# An antibody Fv against the S1 domain of polyribonucleotide nucleotidyltransferase

The target was the S1 motif domain of polyribonucleotide nucleotidyltransferase from *Rubrobacter xylanophilus*. The site comprised a basic loop, the short helix after it and neighbouring strands.

Target sequence: GDIYVGKVVKTTNFGAFVELTPGRDGLLHISRLAPGKQRVRRVEDVLNEGDVVKVRVLEIDKQNRISLEMV

Starting Fv: VH: QVQLVQSGAEVKKPGASVKVSCKASGYNFGFYFMHWVRQAPGQGLEWMGRIFPLNGRIKYAPRLQDRVTMTRDTSTSTVYMELSSLRSEDTAVYYCARLQFDDEDDDYWGQGTTVTVSS VL: DVVMTQSPLSLPVTLGQPASISCKSSQSLQEPGYPDGLNWFQQRPGQSPRRLIYEASNRDSGVPDRFSGSGSGTDFTLKISRVEAEDVGVYYCMQHKHDPYTFGQGTRLEIK

Computed backbone of the complex, before any changes:
Amino acid sequence: GDIYVGKVVKTTNFGAFVELTPGRDGLLHISRLAPGKQRVRRVEDVLNEGDVVKVRVLEIDKQNRISLEMV
Amino acid sequence: QVQLVQSGAEVKKPGASVKVSCKASGYNFGFYFMHWVRQAPGQGLEWMGRIFPLNGRIKYAPRLQDRVTMTRDTSTSTVYMELSSLRSEDTAVYYCARLQFDDEDDDYWGQGTTVTVSS
Amino acid sequence: DVVMTQSPLSLPVTLGQPASISCKSSQSLQEPGYPDGLNWFQQRPGQSPRRLIYEASNRDSGVPDRFSGSGSGTDFTLKISRVEAEDVGVYYCMQHKHDPYTFGQGTRLEIK
């Protein structure tokens, strides 16, 4: 539930990896890129590497993978 | 309460440029694509492109990409469309629109800006 | 570019009678896991366009139930079950699956 300002470090066809703190990335899945309710068909339509984004932590799984949504 | 208010009508000569503004209010400006669509007199609609105002990312219609520039100013919640090297065929009403293609939430259209290109 | 072909381009209709507008795309608009990427717009004389139908068959808020959309893939239809005077205008289909987004040529609906 926490909100972070993070930097996009890598984009893929299924989402963007966002650095929350040094060495700690979360996944912003493509399905979570649309706070304006428009479906995003490609990550690069809304984000590039180096972009700064505001995200909310949705969950941390057993493998310490952090899931994010854009806020 | 969402509003899109466009700049006023323009008359231009061939070879000139025009820059149309669209001021948005009533919503989080950065998080919604803004589209531009034009309509020549008595003709159909032509999608010109879209901009994501948060970071300025753009997709132009290929037919216009050499002559159109879209920008935004986040401090004033305004998007701009500039069309250069104007021809008589560019005479049209130019609309900005916040479009929701795949959701029941409403579309919002500006009032339109008439651009007339004549010698 | 995906070409959207509407027919008829001119559609005179007697009040109270049905109207049907065809829209064909040059490429499939099917999207795995989603409805087809096809919307319908109405433009009344002197007005900005208004969305009527999104995703082939979903009626927009405030659109009368006499309007319906159907079809899939490359073939789509907008129907008006009983035409009213307020329905006069131009109707456009638009695809939003492929970049660039493209409109049909428009169908002018008139009362005869």
């Amino acid at each position: 539930g926490d909100i972070y300002v993070g930097k996009v470090v890598k984009t893929t066809n299924f989402g963007a990896f966002v650095e929350l703190t040094p060495g700690r990335d979360g996944l912003l899945h493509i399905s979570r890129l649309a706070p304006g309710k428009q479906r995003v068909r490609r990550v690069e339509d809304v984000l590039n590497e180096g972009d700064v984004v505001k995200v909310r932590v949705l969950e941390i799984d057993k493998q310490n993978r952090i899931s994010l949504e854009m806020v | 309460q969402v509003q899109l208010v466009q700049s006023g009508a323009e008359v231009k000569k061939p070879g000139a440029s025009v820059k149309v503004s669209c001021k948005a209010s009533g919503y989080n400006f950065g998080f919604y694509f803004m589209h531009w669509v034009r309509q020549a007199p008595g003709q159909g609609l032509e999608w010109m492109g879209r901009i994501f105002p948060l970071n300025g990312r753009i997709k132009y219609a290929p037919r216009l990409q050499d002559r159109v520039t879209m920008t935004r100013d986040t401090s004033t919640s305004t998007v701009y469309m500039e069309l250069s090297s104007l021809r008589s065929e560019d005479t049209a009403v130019y609309y900005c629109a916040r479009l929701q293609f795949d959701d029941e939430d409403d579309d919002y259209w500006g009032q339109g800006t008439t651009v007339t290109v004549s010698s | 570019d995906v070409v959207m072909t509407q027919s008829p381009l001119s559609l005179p209709v007697t009040l109270g009678q049905p109207a049907s507008i065809s829209c064909k795309s040059s490429q499939s608009l099917q999207e795995p896991g989603y409805p087809d990427g096809l919307n319908w717009f109405q433009q009344r004389p002197g007005q900005s366009p208004r969305r009527l139908i999104y995703e082939a068959s979903n009626r927009d808020s405030g659109v009368p139930d006499r309007f319906s959309g159907s079809g899939s893939g490359t073939d789509f239809t907008l129907k008006i079950s009983r035409v009213e005077a307020e329905d006069v205008g131009v109707y456009y289909c638009m695809q939003h699956k492929h970049d660039p987004y493209t409109f049909g040529q428009g169908t002018r609906l008139e009362i005869k």

All structures and outcomes here were computed, so the rankings reflect predictions rather than measured affinities. Numbering is sequential along each chain, and residues without a heavy-chain or light-chain label belong to the target.

Initially, acidic side chains from both antibody chains formed salt bridges with Lys37, Arg39, Arg41 and Arg42. CDR-H1 lay against Pro35, Gly36, Gln38 and Val71, while CDR-H2 covered Asp45 to Asn48.

## The heavy chain around Pro35 to Gln38

The first step, heavy-chain Phe31 to Asp, left the ranking about the same. The ring had rested on Pro35 and Val71, whereas the aspartate made a backbone-to-backbone hydrogen bond with Gly36, perhaps an even trade. The starting design remained the current lead.

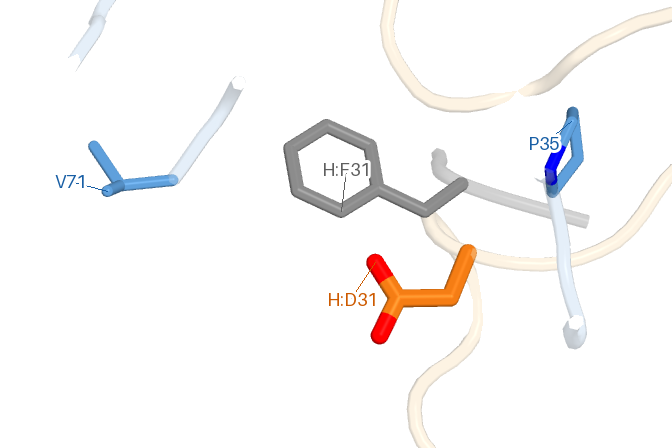
Heavy-chain Phe31 to Asp, with the old side chain gray, the new one orange and target Pro35 and Val71 blue. Only one of the repeated predictions is pictured each time, with dashes for its possible hydrogen bonds; the description keeps to bonds found in a majority of the models.

Three heavy-chain replacements together, Phe31 to Trp, Phe52 to Leu and Leu99 to Phe, gave a predicted loss and were dropped. The tryptophan reached Ala34, Pro35 and Met70 and bonded to Gly36 through its backbone. The new leucine met Pro35 instead of Val46, and heavy-chain position 99 still only grazed Gln38. Elsewhere, a salt bridge formed at Arg39 and one broke at Lys37. No single replacement could be blamed.

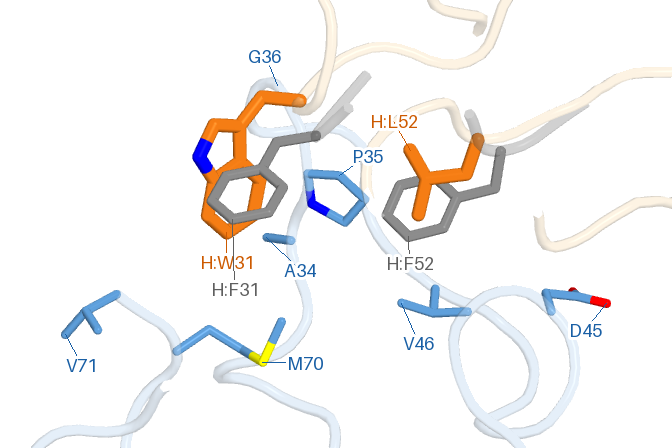
Heavy-chain Phe31 to Trp and Phe52 to Leu, with target Ala34, Pro35, Val46 and Met70.

With heavy-chain Asn28 to Asp, predicted affinity rose sharply, and this became the current lead. The asparagine had no steady partner, but the carboxylate formed a salt bridge with Lys37, which gave up heavy-chain Asp105. Contacts with Gly36 were lost, while heavy-chain Phe31 gained Ala34, Lys37 and a backbone hydrogen bond with Gln38. The new charge pair probably helped reseat the basic loop against CDR-H1.

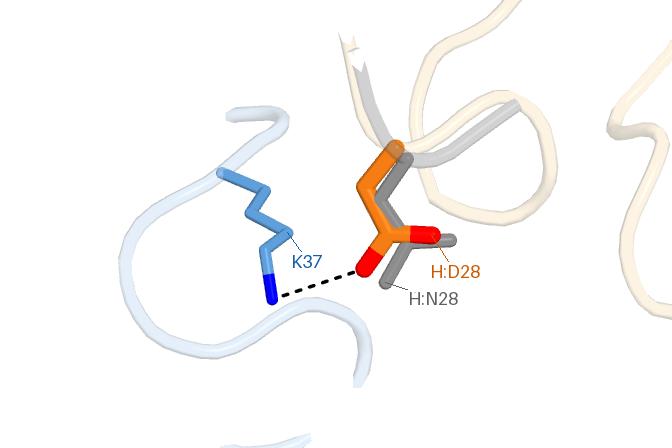
Heavy-chain Asn28 to Asp beside target Lys37, with the old binder laid onto the new pose.

Heavy-chain Gln100 to Leu ranked far worse and was discarded. The glutamine had hydrogen-bonded to Gln38 and the Lys37 backbone, whereas leucine merely leaned on Gln38. The backbone bond from heavy-chain Phe31 and a salt bridge from heavy-chain Asp102 to Arg41 also disappeared. A bulky nonpolar group may have covered polar atoms that it could not satisfy.

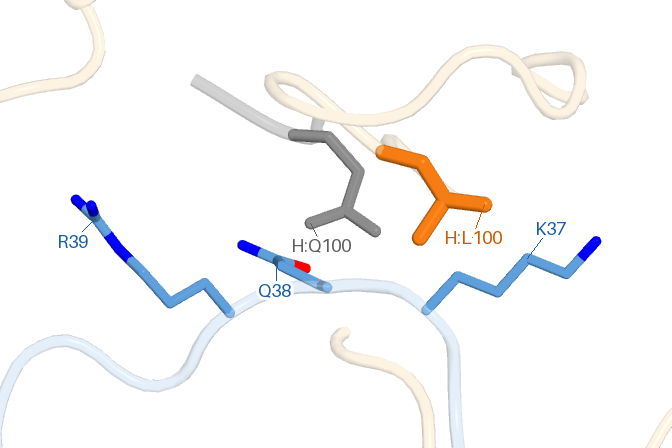
Heavy-chain Gln100 to Leu, with target Lys37, Gln38 and Arg39.

## The Arg39–Arg41 stretch and the Met70–Val71 patch

Combining heavy-chain Asp102 to Tyr with light-chain Gly37 to Leu and His96 to Tyr produced a predicted gain, and all three were carried forward. They converged on Arg41. Heavy-chain Tyr102 exchanged a salt bridge for a hydrogen bond, light-chain Leu37 added packing where glycine had offered none, and light-chain Tyr96 turned a glancing contact into a backbone hydrogen bond. Light-chain Lys97 gained a similar bond. Arginine has considerable surface to pack against, so enclosing it plausibly helped.

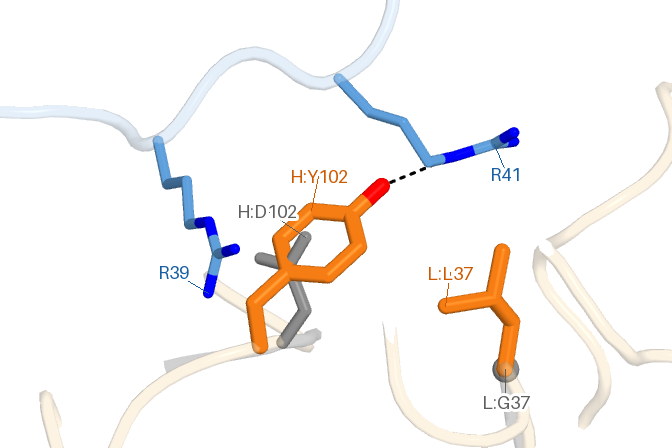
Heavy-chain Asp102 to Tyr and light-chain Gly37 to Leu, with target Arg39 and Arg41.

Heavy-chain Phe31 to Glu brought a large predicted loss and was rejected. By now the ring lay against Ala34, Lys37, Met70 and Val71, a mostly nonpolar surface likely to suit a carboxylate poorly. The variant could not be placed reliably, so its contacts were unknown. Aspartate had been tolerated earlier, but before the ring acquired this setting.

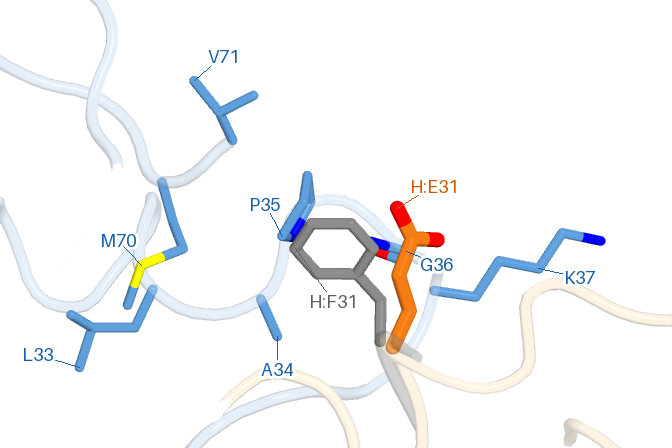
Heavy-chain Phe31 to Glu, with target Leu33 to Lys37, Met70 and Val71.

The next step returned heavy-chain Tyr102 to Asp and light-chain Tyr96 to His, and added heavy-chain Glu104 to Asp, with no clear change in rank. The restored residues made backbone hydrogen bonds to Arg39 and Arg41 respectively, and heavy-chain position 104 had no steady contact either way. The current lead stayed, but both tyrosines appeared dispensable. That pointed to light-chain Leu37 as the likely source of the earlier gain, though the extra replacement prevented a clean test.

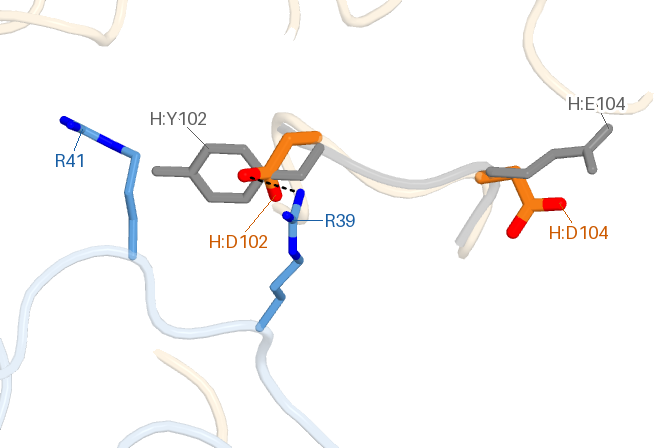
Heavy-chain Tyr102 to Asp and Glu104 to Asp, with target Arg39 and Arg41.

On changing heavy-chain Phe31 to Asn, predicted affinity fell steeply, so phenylalanine stayed. Again no trustworthy pose emerged. Since asparagine is neutral, charge alone could not explain both losses. More likely, the interface had come to depend on the ring's packing against Ala34, Lys37, Met70 and Val71.

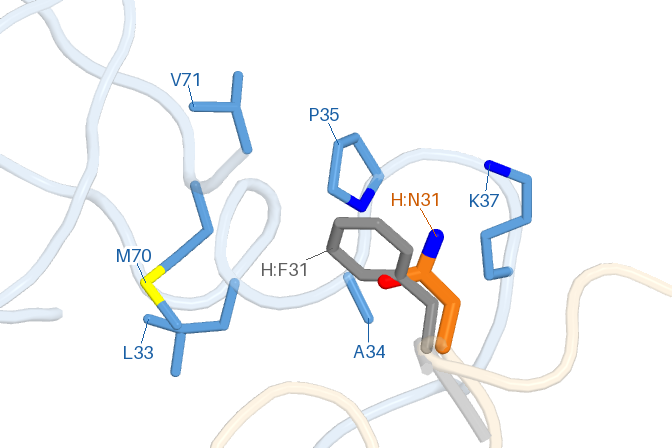
Heavy-chain Phe31 to Asn, laid onto the earlier design's pose, with target Ala34, Lys37, Met70 and Val71.

Heavy-chain Leu54 to Asn and Gln100 to Ala, together with light-chain Tyr34 to Phe, ranked level with the current lead and were not kept. The asparagine traded packing on Val71 for a bond to its backbone, and the phenylalanine touched Arg39 as well as Arg41. Alanine lost the glutamine's hydrogen bonds, although heavy-chain Leu99 gained a backbone bond to Gln38. Either a small residue was easier to accommodate than leucine at heavy-chain position 100, or the other replacements compensated.

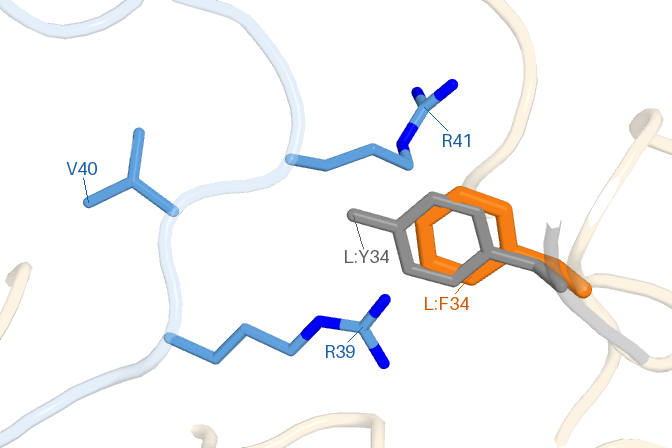
Light-chain Tyr34 to Phe, with target Arg39, Val40 and Arg41.

## Along the basic loop

Light-chain Gly33 to Glu made no appreciable difference to the ranking and was set aside. Neither residue held a steady contact with the target, suggesting that negative charge without a partner offered little.

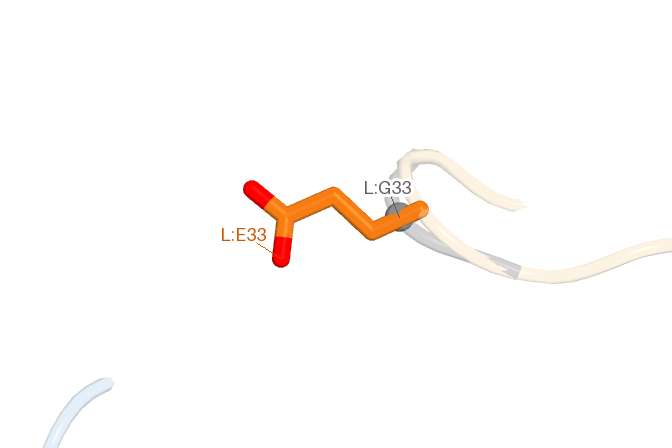
Light-chain Gly33 to Glu, with no target residue near enough to be drawn.

After heavy-chain Tyr32 to Phe, predicted affinity was essentially unchanged, and tyrosine was retained. Both rings lay against Lys37 and Gln38, so the hydroxyl seemed to contribute little.

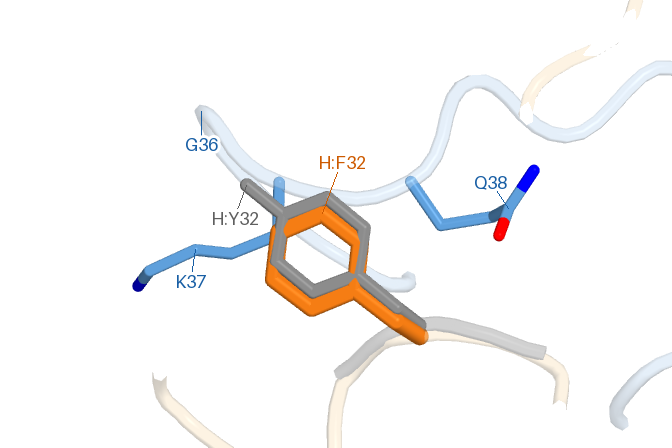
Heavy-chain Tyr32 to Phe, with target Gly36, Lys37 and Gln38.

Heavy-chain Tyr102 to Glu ranked alongside the current lead without displacing it. Glutamate kept the contact with Arg39 and offered Arg41 a salt bridge in place of packing and a hydrogen bond. These looked like comparable ways of engaging the arginines.

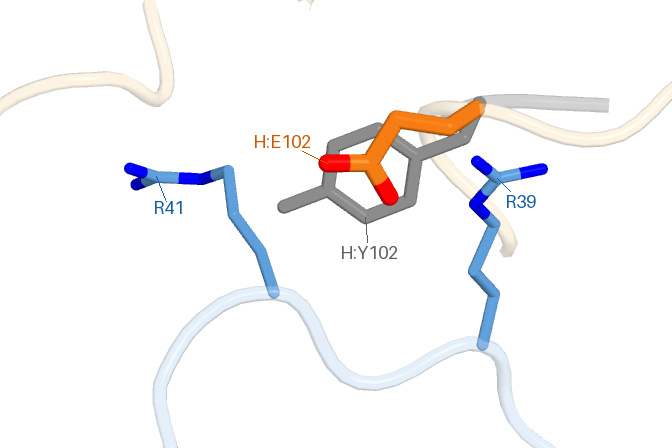
Heavy-chain Tyr102 to Glu, with target Arg39 and Arg41.

## The Val46 surface and Lys37

With heavy-chain Asn55 to Leu, the design was expected to be a stronger binder and became the current lead. Asparagine had hydrogen-bonded to the Val46 backbone, whereas leucine nestled against Val46, Leu47 and Val53. Burying this hydrophobic cluster probably outweighed the lost bond. Other contacts shifted too: heavy-chain Arg57 lost a hydrogen bond to Asn48, and Gln38 swapped a backbone bond with heavy-chain Phe31 for one with heavy-chain Leu99.

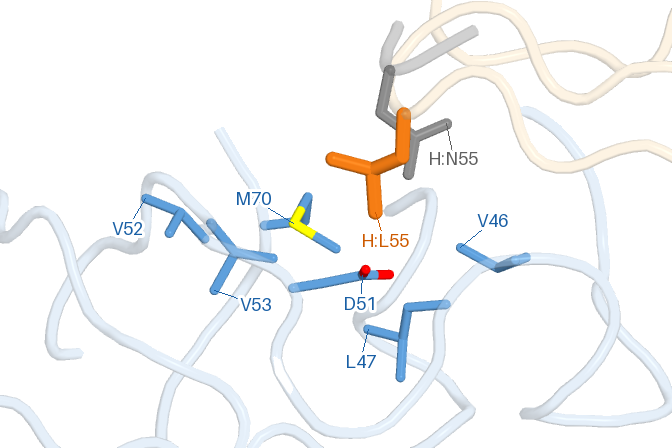
Heavy-chain Asn55 to Leu, with target Val46, Leu47, Val53 and Met70.

Lengthening heavy-chain Asp28 to Glu gave neither a predicted gain nor a loss, and aspartate stayed. Both acids lay against Lys37 and formed the salt bridge, so charge apparently mattered more than reach.

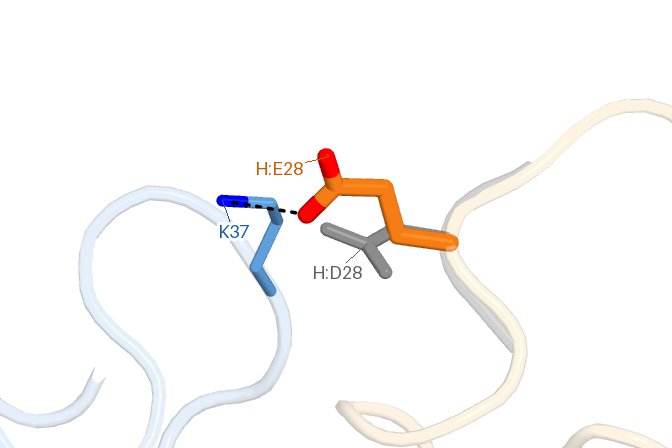
Heavy-chain Asp28 to Glu beside target Lys37.

Heavy-chain Phe52 to Tyr ranked about the same and was not adopted. Either ring sat on Val46. The hydroxyl found no new partner, and heavy-chain Leu55 lost its own contact with Val46 at no evident cost.

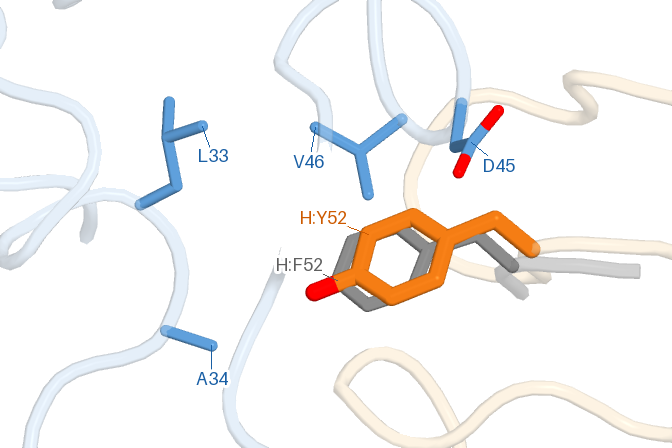
Heavy-chain Phe52 to Tyr, with target Leu33, Ala34, Asp45 and Val46.

## Side chains facing Lys37 to Arg41

The variant carrying heavy-chain Tyr32 to Lys was expected to be a weaker binder and was dropped. The lysine still touched Lys37 and bonded to its backbone, but no longer covered Gln38, which also lost contacts with heavy-chain Leu99 and Gln100. Given that phenylalanine had been tolerated, the likely costs were removing the ring and putting a positive charge beside a basic loop.

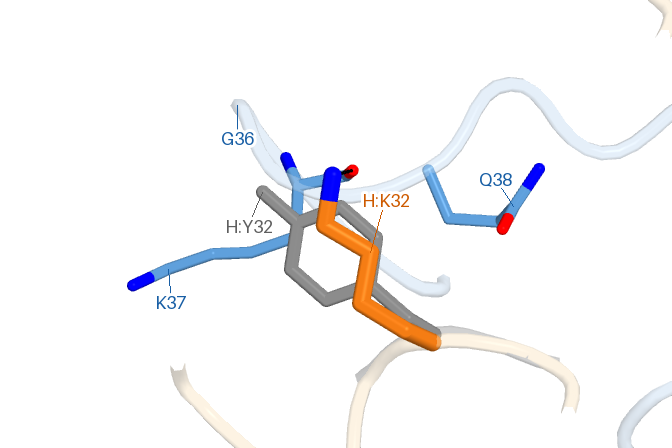
Heavy-chain Tyr32 to Lys, with target Gly36, Lys37 and Gln38.

Heavy-chain Leu54 to Val and Tyr102 to Leu, combined with light-chain Leu37 to Phe, ranked worse and were not kept. The shorter valine scarcely reached Met70, where leucine had packed. Heavy-chain Leu102 still touched both arginines and made a backbone bond to Arg39, but lost the hydrogen bond to Arg41. Light-chain Phe37 remained against Arg41. Contacts with Glu44, Val46 and Asn48 thinned while a salt bridge to Asp51 appeared, leaving no single clear cause.

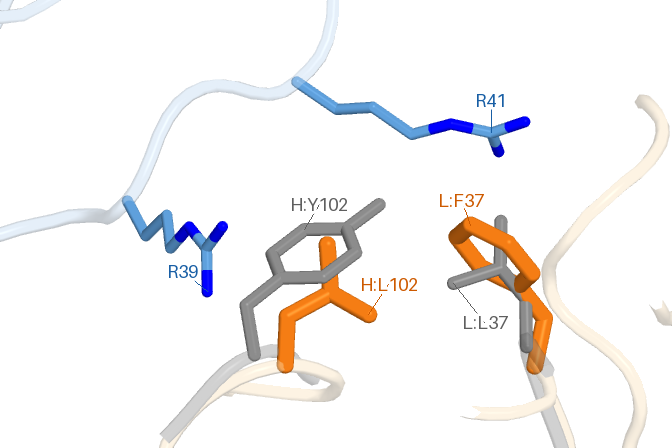
Heavy-chain Tyr102 to Leu and light-chain Leu37 to Phe, with target Arg39 and Arg41.

## The whole interface

The best design carried heavy-chain Asn28 to Asp, Asn55 to Leu and Asp102 to Tyr, with light-chain Gly37 to Leu and His96 to Tyr. It ranked far better than the start, and its interface was predicted with confidence.

Final Fv: VH: QVQLVQSGAEVKKPGASVKVSCKASGYDFGFYFMHWVRQAPGQGLEWMGRIFPLLGRIKYAPRLQDRVTMTRDTSTSTVYMELSSLRSEDTAVYYCARLQFYDEDDDYWGQGTTVTVSS VL: DVVMTQSPLSLPVTLGQPASISCKSSQSLQEPGYPDLLNWFQQRPGQSPRRLIYEASNRDSGVPDRFSGSGSGTDFTLKISRVEAEDVGVYYCMQYKHDPYTFGQGTRLEIK

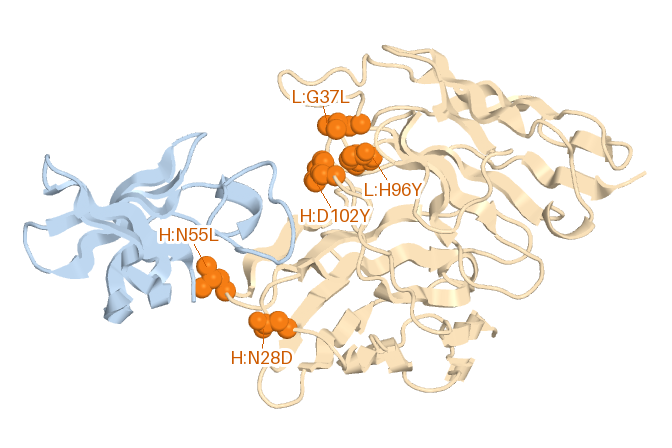
The final complex, with the target pale blue, the binder pale orange and side chains that differ from the start as orange spheres.

Along the basic loop, the predictions favored an acid, Asp or Glu, at heavy-chain position 28 to pair with Lys37, and an aromatic ring at heavy-chain position 32 over Lys37 and Gln38. They also favored packing around Arg41, most likely from light-chain Leu37, while heavy-chain position 102 accepted tyrosine or an acid. On the nonpolar surfaces, they favored heavy-chain Phe31 against Ala34, Met70 and Val71, and heavy-chain Leu55 against Val46, Leu47 and Val53, with either Phe or Tyr at heavy-chain position 52.

The choices to avoid, by the same predictions, were a polar replacement for heavy-chain Phe31 once the loop had reseated, lysine at heavy-chain position 32, and leucine in place of heavy-chain Gln100. Adding an acid that had no target partner brought no predicted benefit.